Student: The target is a restriction endonuclease type II NgoFVII C-terminal B3-like DNA-binding domain-containing protein from Pasteurellaceae.

Target sequence: MGQIEQTLLDENGELPQRSGLNWGQRDGREPNQAYIKISSTNYGFFPRDTQFKIITEDGYSFICSIAQENGKAIHTPNDNSEFGRYFREKLGIPLGAPIKTSDLIKYGRTSIHFYKINSNIYKMKF

Starting minibinder: QPWNPDYRRRQRLKFRLMRQYRQLRRQGRLAEAQAVYQQFLDEGFTVQEFNNYMDIYEDDDDDDWQ

In silico complex, binder last:
Amino acid sequence: MGQIEQTLLDENGELPQRSGLNWGQRDGREPNQAYIKISSTNYGFFPRDTQFKIITEDGYSFICSIAQENGKAIHTPNDNSEFGRYFREKLGIPLGAPIKTSDLIKYGRTSIHFYKINSNIYKMKF
Amino acid sequence: QPWNPDYRRRQRLKFRLMRQYRQLRRQGRLAEAQAVYQQFLDEGFTVQEFNNYMDIYEDDDDDDWQ
């Protein structure tokens, strides 16, 4: 079973303030809009040009696809705020609020662990 | 149906059309982009998925993602 770990932090050890989980914090956006940024070392883990499912241990299911140049983003094409709501709920912060590096540290994780179940289904642990 | 060859072919078509539209828009070839958009709709794909795909590529500039 294939697996990867994808950090949420940038090269400076900080959660980006206006991209990834905080994509919606840009002016004029819905505040919960989010995607999961994939590091170049992990680009080949997820299939391109198709939708796939990510399931979680706590009962969520997401229809996802890979997007952006070089395939560096996982998003939920039916509603780009699905991840933003999920992660805020897990971190215990209000919907729409910016996520801070300190929120991840308090939560006890700064990375997402992904497991390949089959060609179209993946598991996410956070 | 993910194992069905027709499903996989339609997924590739959907993503190809969305990629083509974005590329034509970036090149300023707006009439051609509109034709691709019409083909996307004619295939029965949804406006919502199209718009959300375009939105995630909007401002796809690493400098803006800090």
């Amino acid at each position: 079973m294939g697996q990867i770990e994808q950090t949420l932090l940038d090269e400076n050890g900080e959660l980006p303030q206006r991209s990834g989980l905080n994509w919606g914090q840009r002016d004029g956006r819905e505040p919960n809009q989010a995607y999961i940024k994939i590091s170049s070392t992990n680009y080949g883990f997820f299939p391109r040009d198709t939708q796939f499912k990510i399931i979680t241990e706590d009962g969520y299911s997401f229809i996802c696809s890979i997007a952006q140049e070089n395939g560096k983003a996982i998003h939920t094409p039916n509603d780009n705020s699905e991840f933003g709501r999920y992660f805020r709920e897990k971190l215990g912060i209000p919907l729409g609020a910016p996520i801070k590096t300190s929120d991840l540290i308090k939560y006890g994780r700064t990375s997402i662990h992904f497991y390949k179940i089959n060609s179209n289904i993946y598991k996410m642990k956070f | 149906q993910p194992w069905n060859p027709d499903y996989r072919r339609r997924q590739r078509l959907k993503f190809r059309l969305m990629r083509q539209y974005r590329q034509l828009r970036r090149q300023g070839r707006l009439a051609e982009a509109q034709a691709v958009y019409q083909q996307f709709l004619d295939e029965g794909f949804t406006v919502q998925e199209f718009n959300n795909y375009m939105d995630i590529y909007e401002d796809d500039d690493d400098d803006d993602w800090q």

Tutor: All the structures and binding outcomes we discuss are predictions, not measurements.

Student: What does Phe15Pro/Asp55Gln do to the binder? Phe15, in helix 1, lies against target Asp49, Thr50, Gln51 and Ser65. Asp55, in helix 3, touches target Trp23, salt-bridges Arg29 and hydrogen-bonds Gln33.

Tutor: Predicted affinity rises, making this mutant the template for further swaps. The binder shifts, with Pro15 retaining target Thr50 and Gln51, while Gln55 trades the salt bridge for a hydrogen bond to target Asn80. The new seating may help, but neither swap can be credited alone.

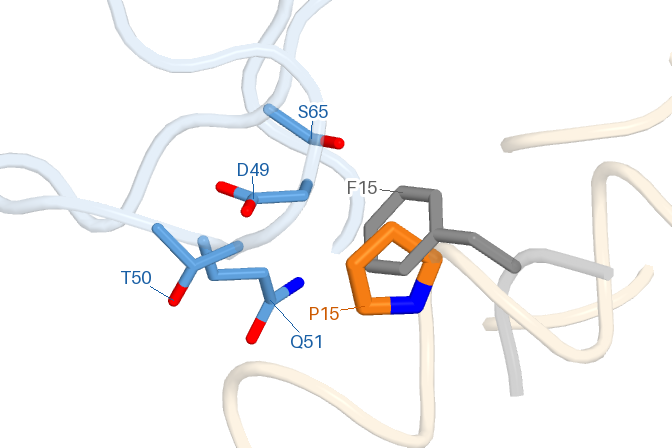
Phe15Pro beside target Asp49, Thr50, Gln51 and Ser65, with the old side chain gray, the new orange and target residues blue. Each close-up shows one of several predicted models, with close polar atoms joined by dashes; the discussion ignores those that don't recur across predictions.

Student: And Gln11Met/Tyr53Met? Gln11 touches target Gln51 and bonds to it backbone to backbone. Tyr53 hydrogen-bonds target Gln51 and Ser65 and rests against His75 and Pro77.

Tutor: It underperforms in silico. Met11 preserves its contacts, but Met53 keeps only target His75 and Pro77, suggesting that the tyrosine's hydrogen bonds matter.

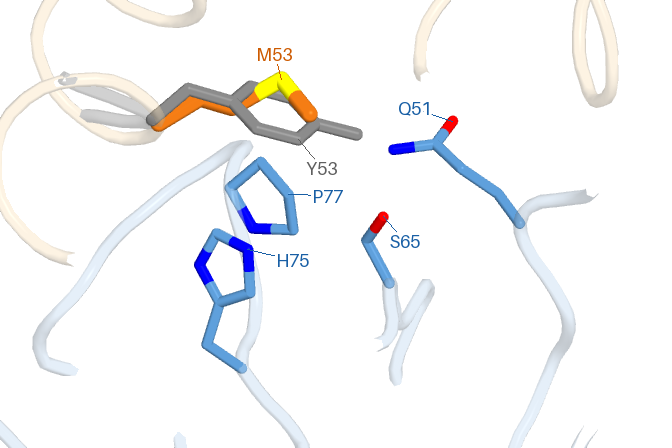
Tyr53Met with target Gln51, Ser65, His75 and Pro77.

Student: What about Lys14Ala/Gln23Arg in helix 1? Lys14 leans on target Gln51, while binder Gln23 has no lasting partner.

Tutor: Predicted affinity falls sharply, and no reliable binding arrangement emerges. Alanine may be too short to reach target Gln51, though the arginine could also contribute.

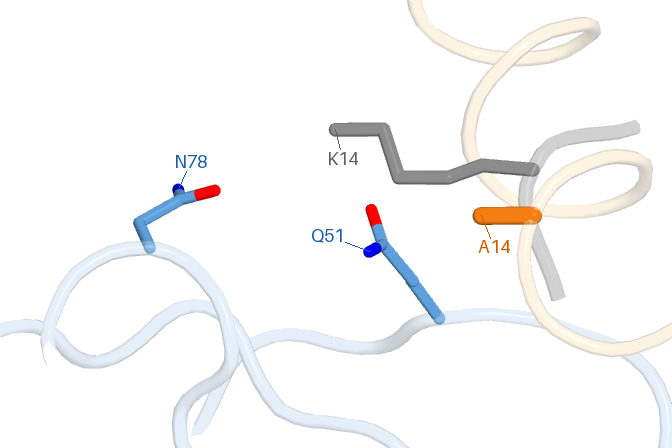
Lys14Ala near target Gln51 and Asn78.

Student: Gln23Asn/Ile56Pro changes that same free position, plus Ile56, which nestles among target Trp23, Tyr35, Ala67 and His75.

Tutor: This is predicted to destabilize the complex greatly. Asn23 stays unengaged, and Pro56 loses target Tyr35 while its backbone bonds to Gln68. Proline probably fills this aromatic patch less well and strains helix 3.

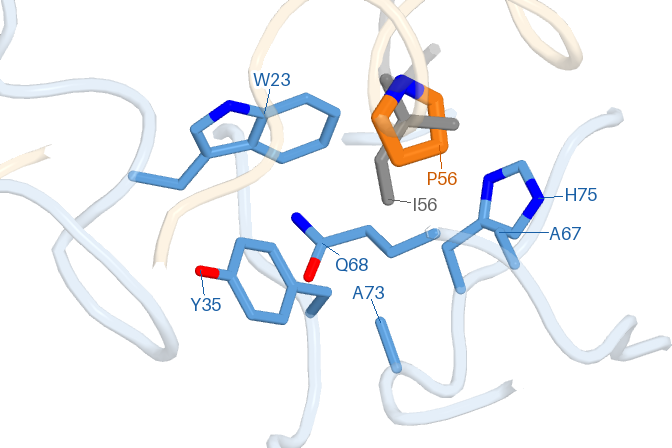
Ile56Pro among target Trp23, Tyr35, Ala67, Gln68 and His75.

Student: How does Gln11Ser/Gln55Trp fare? Gln11 pairs with target Gln51, and Gln55 touches target Trp23 and hydrogen-bonds Gln33 and Asn80.

Tutor: It underperforms badly in silico, leaving the binder's placement uncertain. A bulky indole probably cannot replace an amide that both donates and accepts hydrogen bonds, although the serine may share the blame.

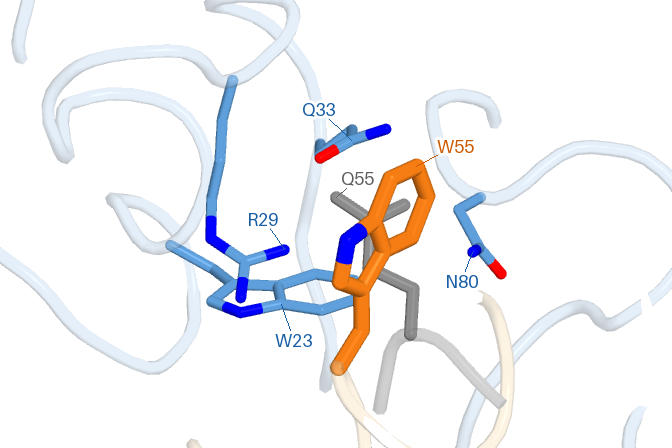
Gln55Trp with target Trp23, Arg29, Gln33 and Asn80.

Student: And Arg8Tyr/Pro15His? Arg8 contacts target Asn120, and Pro15 sits against target Thr50 and Gln51.

Tutor: There is a steep fall in predicted affinity. Histidine might crowd the shifted helix, but without a trustworthy structure that is a guess.

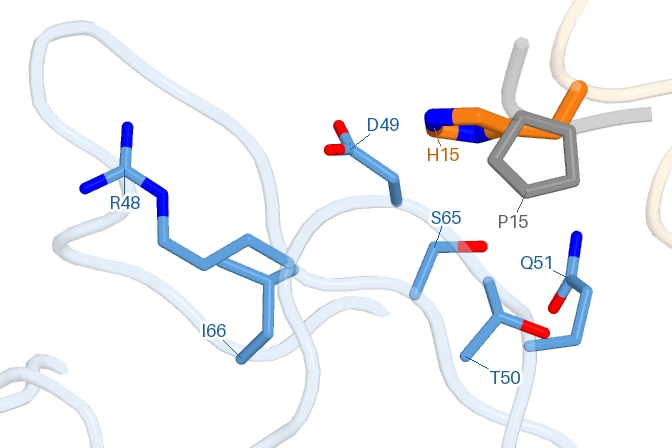
Pro15His beside target Asp49, Thr50, Gln51 and Ser65.

Student: In Arg12Glu/Glu49Asn, binder Arg12 starts against target Thr50, while binder Glu49 only grazes target Pro77 and Asn78.

Tutor: The pair is predicted to destabilize the complex severely, and the new contacts are unresolved. One possibility is that Glu12 repels nearby target Asp49.

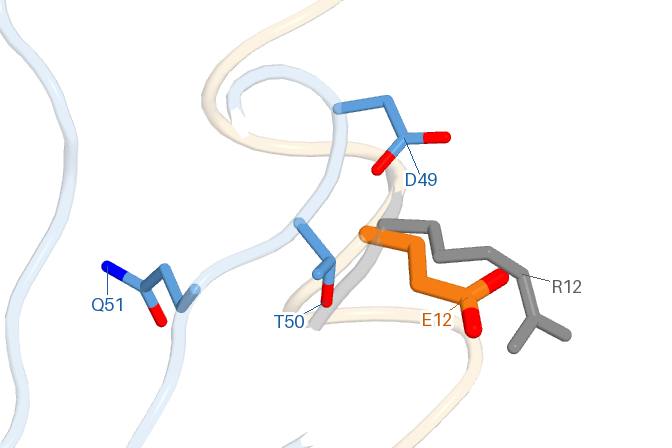
Arg12Glu, laid onto the template's pose, near target Asp49, Thr50 and Gln51.

Student: What of Glu49Tyr/Ile56Met, replacing that lightly engaged glutamate and the isoleucine in the target's aromatic patch?

Tutor: Predicted affinity falls. Tyr49 hydrogen-bonds target Gln51 and Met56 adds target Gln68, yet binder Pro15 loses target Gln51, and binder Tyr53 its bond to target Ser65. The new contacts may come at the expense of better ones.

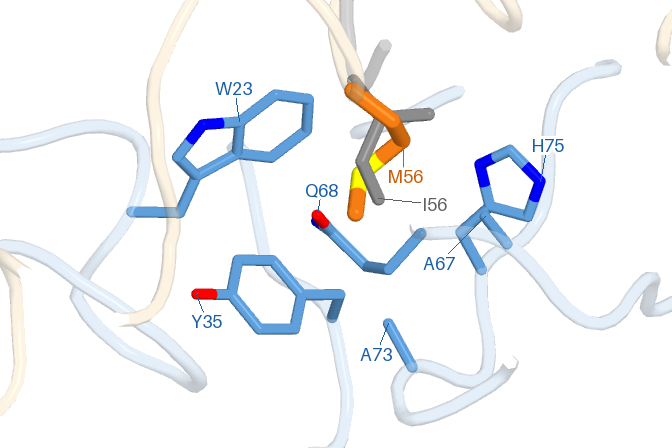
Ile56Met among target Trp23, Tyr35, Ala67, Gln68 and His75.

Student: And Gln11Lys/Arg19Gln? Gln11 lies along target Gln51, and Arg19 hydrogen-bonds the backbone of target Arg48.

Tutor: In silico, it underperforms the template. Lys11 keeps the backbone bond but loses the packing, and the shorter Gln19 scarcely reaches target Arg48. Both changes plausibly loosen helix 1's hold.

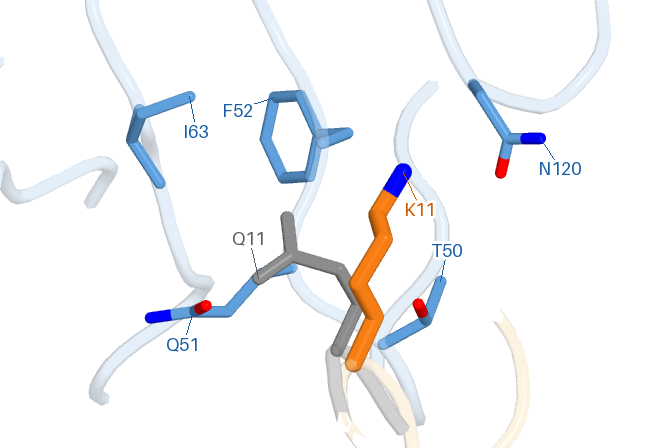
Gln11Lys near target Thr50, Gln51 and Asn120.

Student: What happens with Trp3Phe/Asp60Leu? Trp3, in a loop, makes no persistent contact, and Asp60, in helix 3, touches target Gln68.

Tutor: This mutant is predicted to stabilize the complex and becomes the template. Phe3 remains free, while Leu60 covers target Tyr35, Ala67 and Gln68. Binder Asp61 gains a hydrogen bond to target Gln68, and binder Asp59 exchanges its salt bridge with target Arg26 for a backbone bond. Extended hydrophobic packing is the likely benefit, though the swaps are not separated.

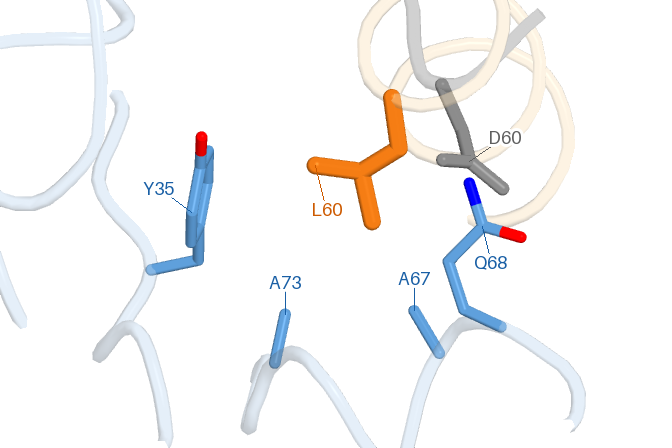
Asp60Leu with target Tyr35, Ala67, Gln68 and Ala73.

Student: How about Gln55Trp/Glu58Asp? Gln55 now touches target Trp23 and Arg29 while bonding to Gln33 and Asn80. Glu58 just brushes target Arg29.

Tutor: Predicted affinity falls a long way. Trp55 keeps the packing but neither hydrogen bond, and Asp58 has no stable partner. Both Trp55 mutants thus hint that this site needs the amide's bonds more than bulk.

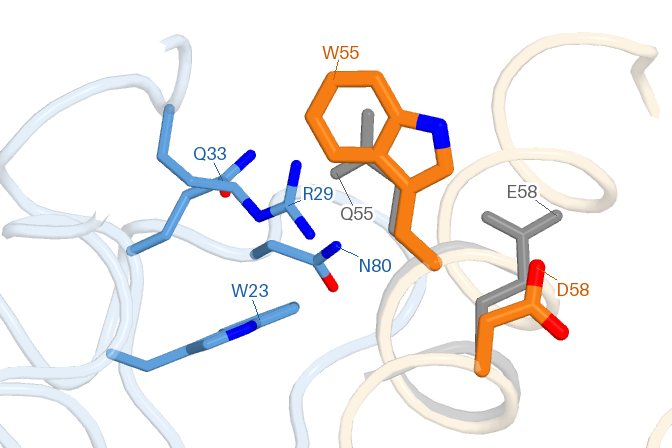
Gln55Trp/Glu58Asp beside target Trp23, Arg29, Gln33 and Asn80.

Student: And Glu49Asp/Asp59Gln? Binder Glu49 skims target Pro77 and Asn78. Asp59 hydrogen-bonds target Trp23 and Arg26 and salt-bridges Arg29.

Tutor: It underperforms by a wide margin in silico. Binder position 49 stays peripheral, but Gln59 turns to the target's Arg18 backbone and Tyr35, still touching Trp23. Losing the negative charge beside target Arg26 and Arg29 is the probable cost.

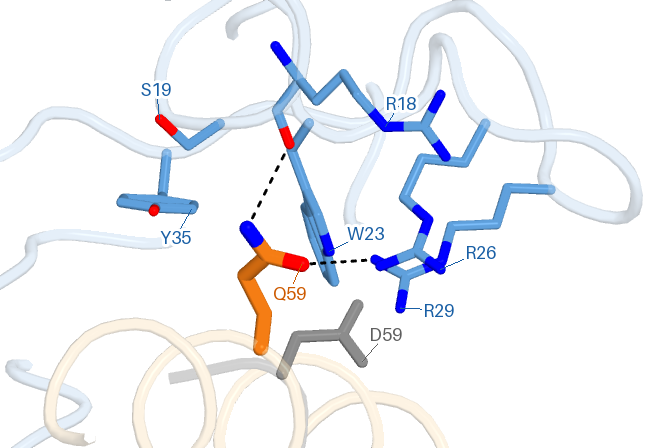
Asp59Gln with target Arg18, Trp23, Arg26, Arg29 and Tyr35.

Student: Gln11Glu/Gln55Tyr replaces two glutamines, one paired with target Gln51, the other bonded to target Gln33 and Asn80.

Tutor: That is predicted to destabilize the complex strongly. The binder shifts: Glu11 bonds to target Ser65, while binder Arg12 and Pro15 leave target Thr50. Tyr55, like tryptophan, packs without the amide's bonds. Either disruption could explain the loss.

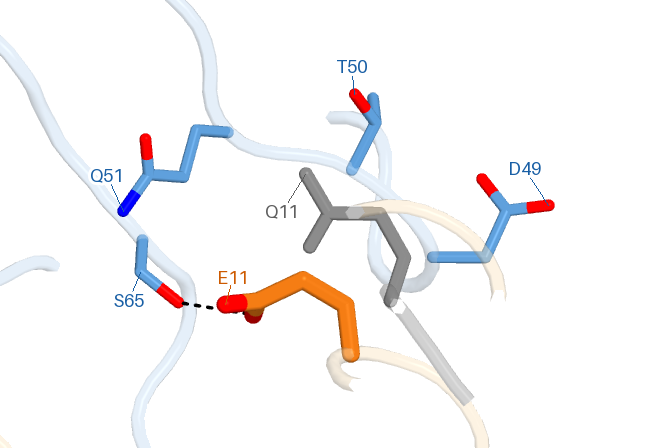
Gln11Glu, with the old binder laid onto the new pose, near target Asp49, Thr50, Gln51 and Ser65.

Student: What about Tyr53Phe/Asp59Asn? Tyr53 bonds to target Gln51 and Ser65, and Asp59 engages target Trp23, Arg26 and Arg29.

Tutor: Predicted affinity falls heavily, with no dependable placement. The side chains keep nearly the same shapes, which points to the missing hydroxyl, the missing charge, or both.

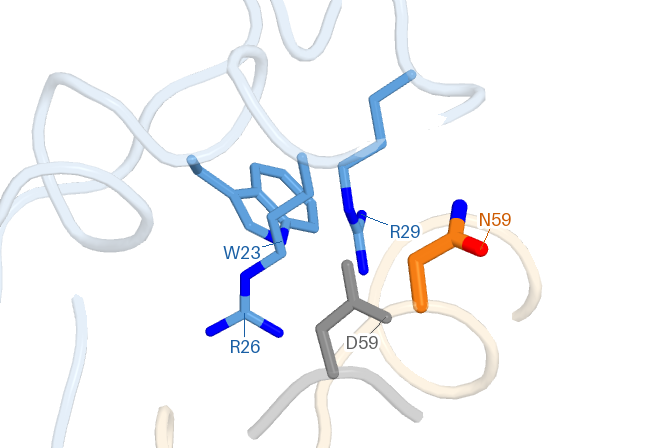
Asp59Asn with target Trp23, Arg26 and Arg29.

Student: And Tyr57Arg/Glu58Arg? Tyr57 rests on target Ala67, and Glu58 lies at the edge of target Arg29.

Tutor: The mutant greatly underperforms in silico. Arg57 bonds to target His75 and the backbones of Ile66 and Ala67, but Arg58 is unengaged and binder Arg22 loses its bond to target Gln68. Added positive charge may sit poorly near the target's arginines.

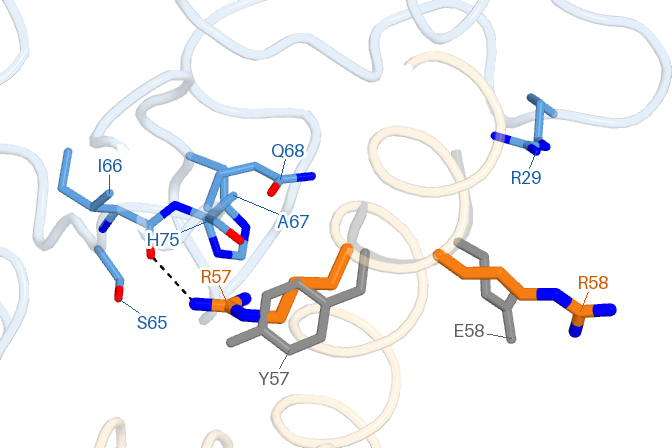
Tyr57Arg/Glu58Arg near target Arg29, Ile66, Ala67 and His75.

Student: How does Glu49Gly/Tyr53Leu do? Binder Glu49 hardly meets the target, whereas Tyr53 spans target Gln51, Ser65, His75 and Pro77.

Tutor: A large fall in predicted affinity follows, and no convincing complex forms. Leucine lacks both ring and hydroxyl, and glycine may also weaken helix 3.

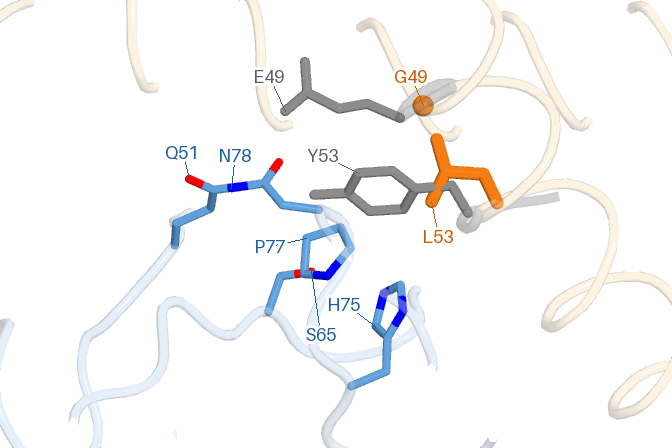
Glu49Gly/Tyr53Leu with target Gln51, Ser65, His75, Pro77 and Asn78.

Student: And Lys14Glu/Glu58Leu? Lys14 contacts target Gln51, and Glu58 grazes target Arg29.

Tutor: These swaps are predicted to destabilize the complex severely. The binder cannot be placed reliably, so contacts offer no explanation. Both mutants lacking Lys14 fare poorly, but so do all those lacking Glu58.

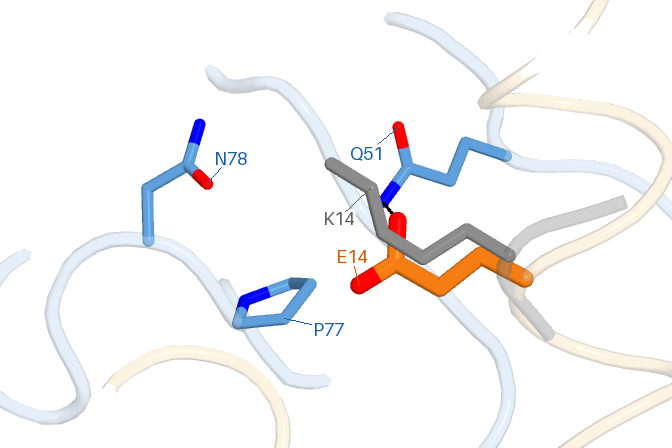
Lys14Glu near target Gln51, Pro77 and Asn78.

Student: What about Tyr53Trp/Leu60Glu? Tyr53 hydrogen-bonds target Gln51 and Ser65, and Leu60 covers target Tyr35, Ala67 and Gln68.

Tutor: It underperforms in silico. Trp53 touches target Ser65, Ala67 and Pro77 without hydrogen bonds. Glu60 leaves target Tyr35 and Ala67 and bonds to the backbone of target Glu69, bringing like charges together. Both changes probably hurt.

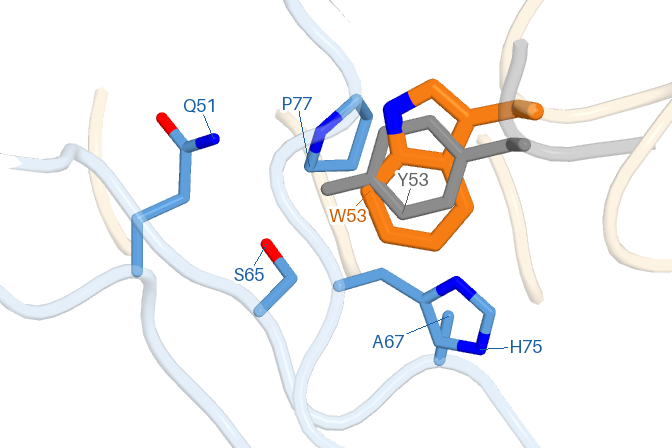
Tyr53Trp with target Gln51, Ser65, Ala67, His75 and Pro77.

Student: Which design is best overall?

Tutor: The template carrying Trp3Phe/Phe15Pro/Asp55Gln/Asp60Leu. It far outperforms the start in silico, with a confidently predicted interface.

Final sequence: QPFNPDYRRRQRLKPRLMRQYRQLRRQGRLAEAQAVYQQFLDEGFTVQEFNNYMQIYEDLDDDDWQ

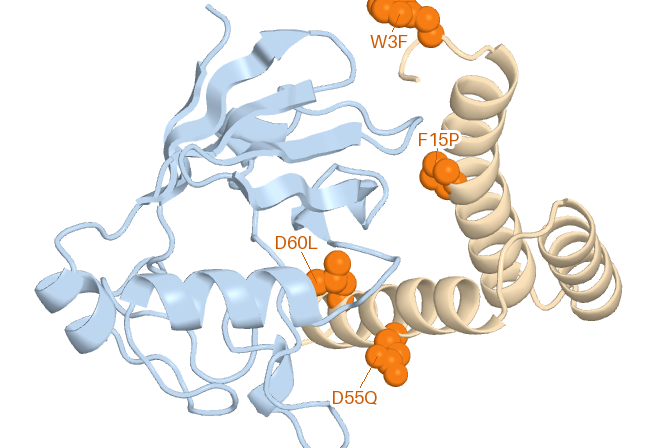
The final complex, with the target pale blue, the binder pale orange and side chains that differ from the start as orange spheres.

Student: So what does this target want from a binder?

Tutor: Since the swaps come in pairs, individual roles are inferences. On helix 3, the predictions favor Tyr53, whose hydroxyl reaches target Gln51 and Ser65, and an amide at 55 for target Gln33 and Asn80. They favor aliphatic Ile56 and Leu60 over target Tyr35 and Ala67, and acidic Asp59 beside target Trp23, Arg26 and Arg29. On helix 1, they favor Gln11, Arg12, Lys14 and compact Pro15 against target Thr50 and Gln51, with Arg19 reaching the target's Arg48 backbone.

They disfavor aromatics at 55, proline at 56, an acid at 60, replacing Tyr53, reversing helix 1's positive charges, and removing the negative charge near the target's arginines. Extra contacts tend not to raise predicted affinity when they displace this network.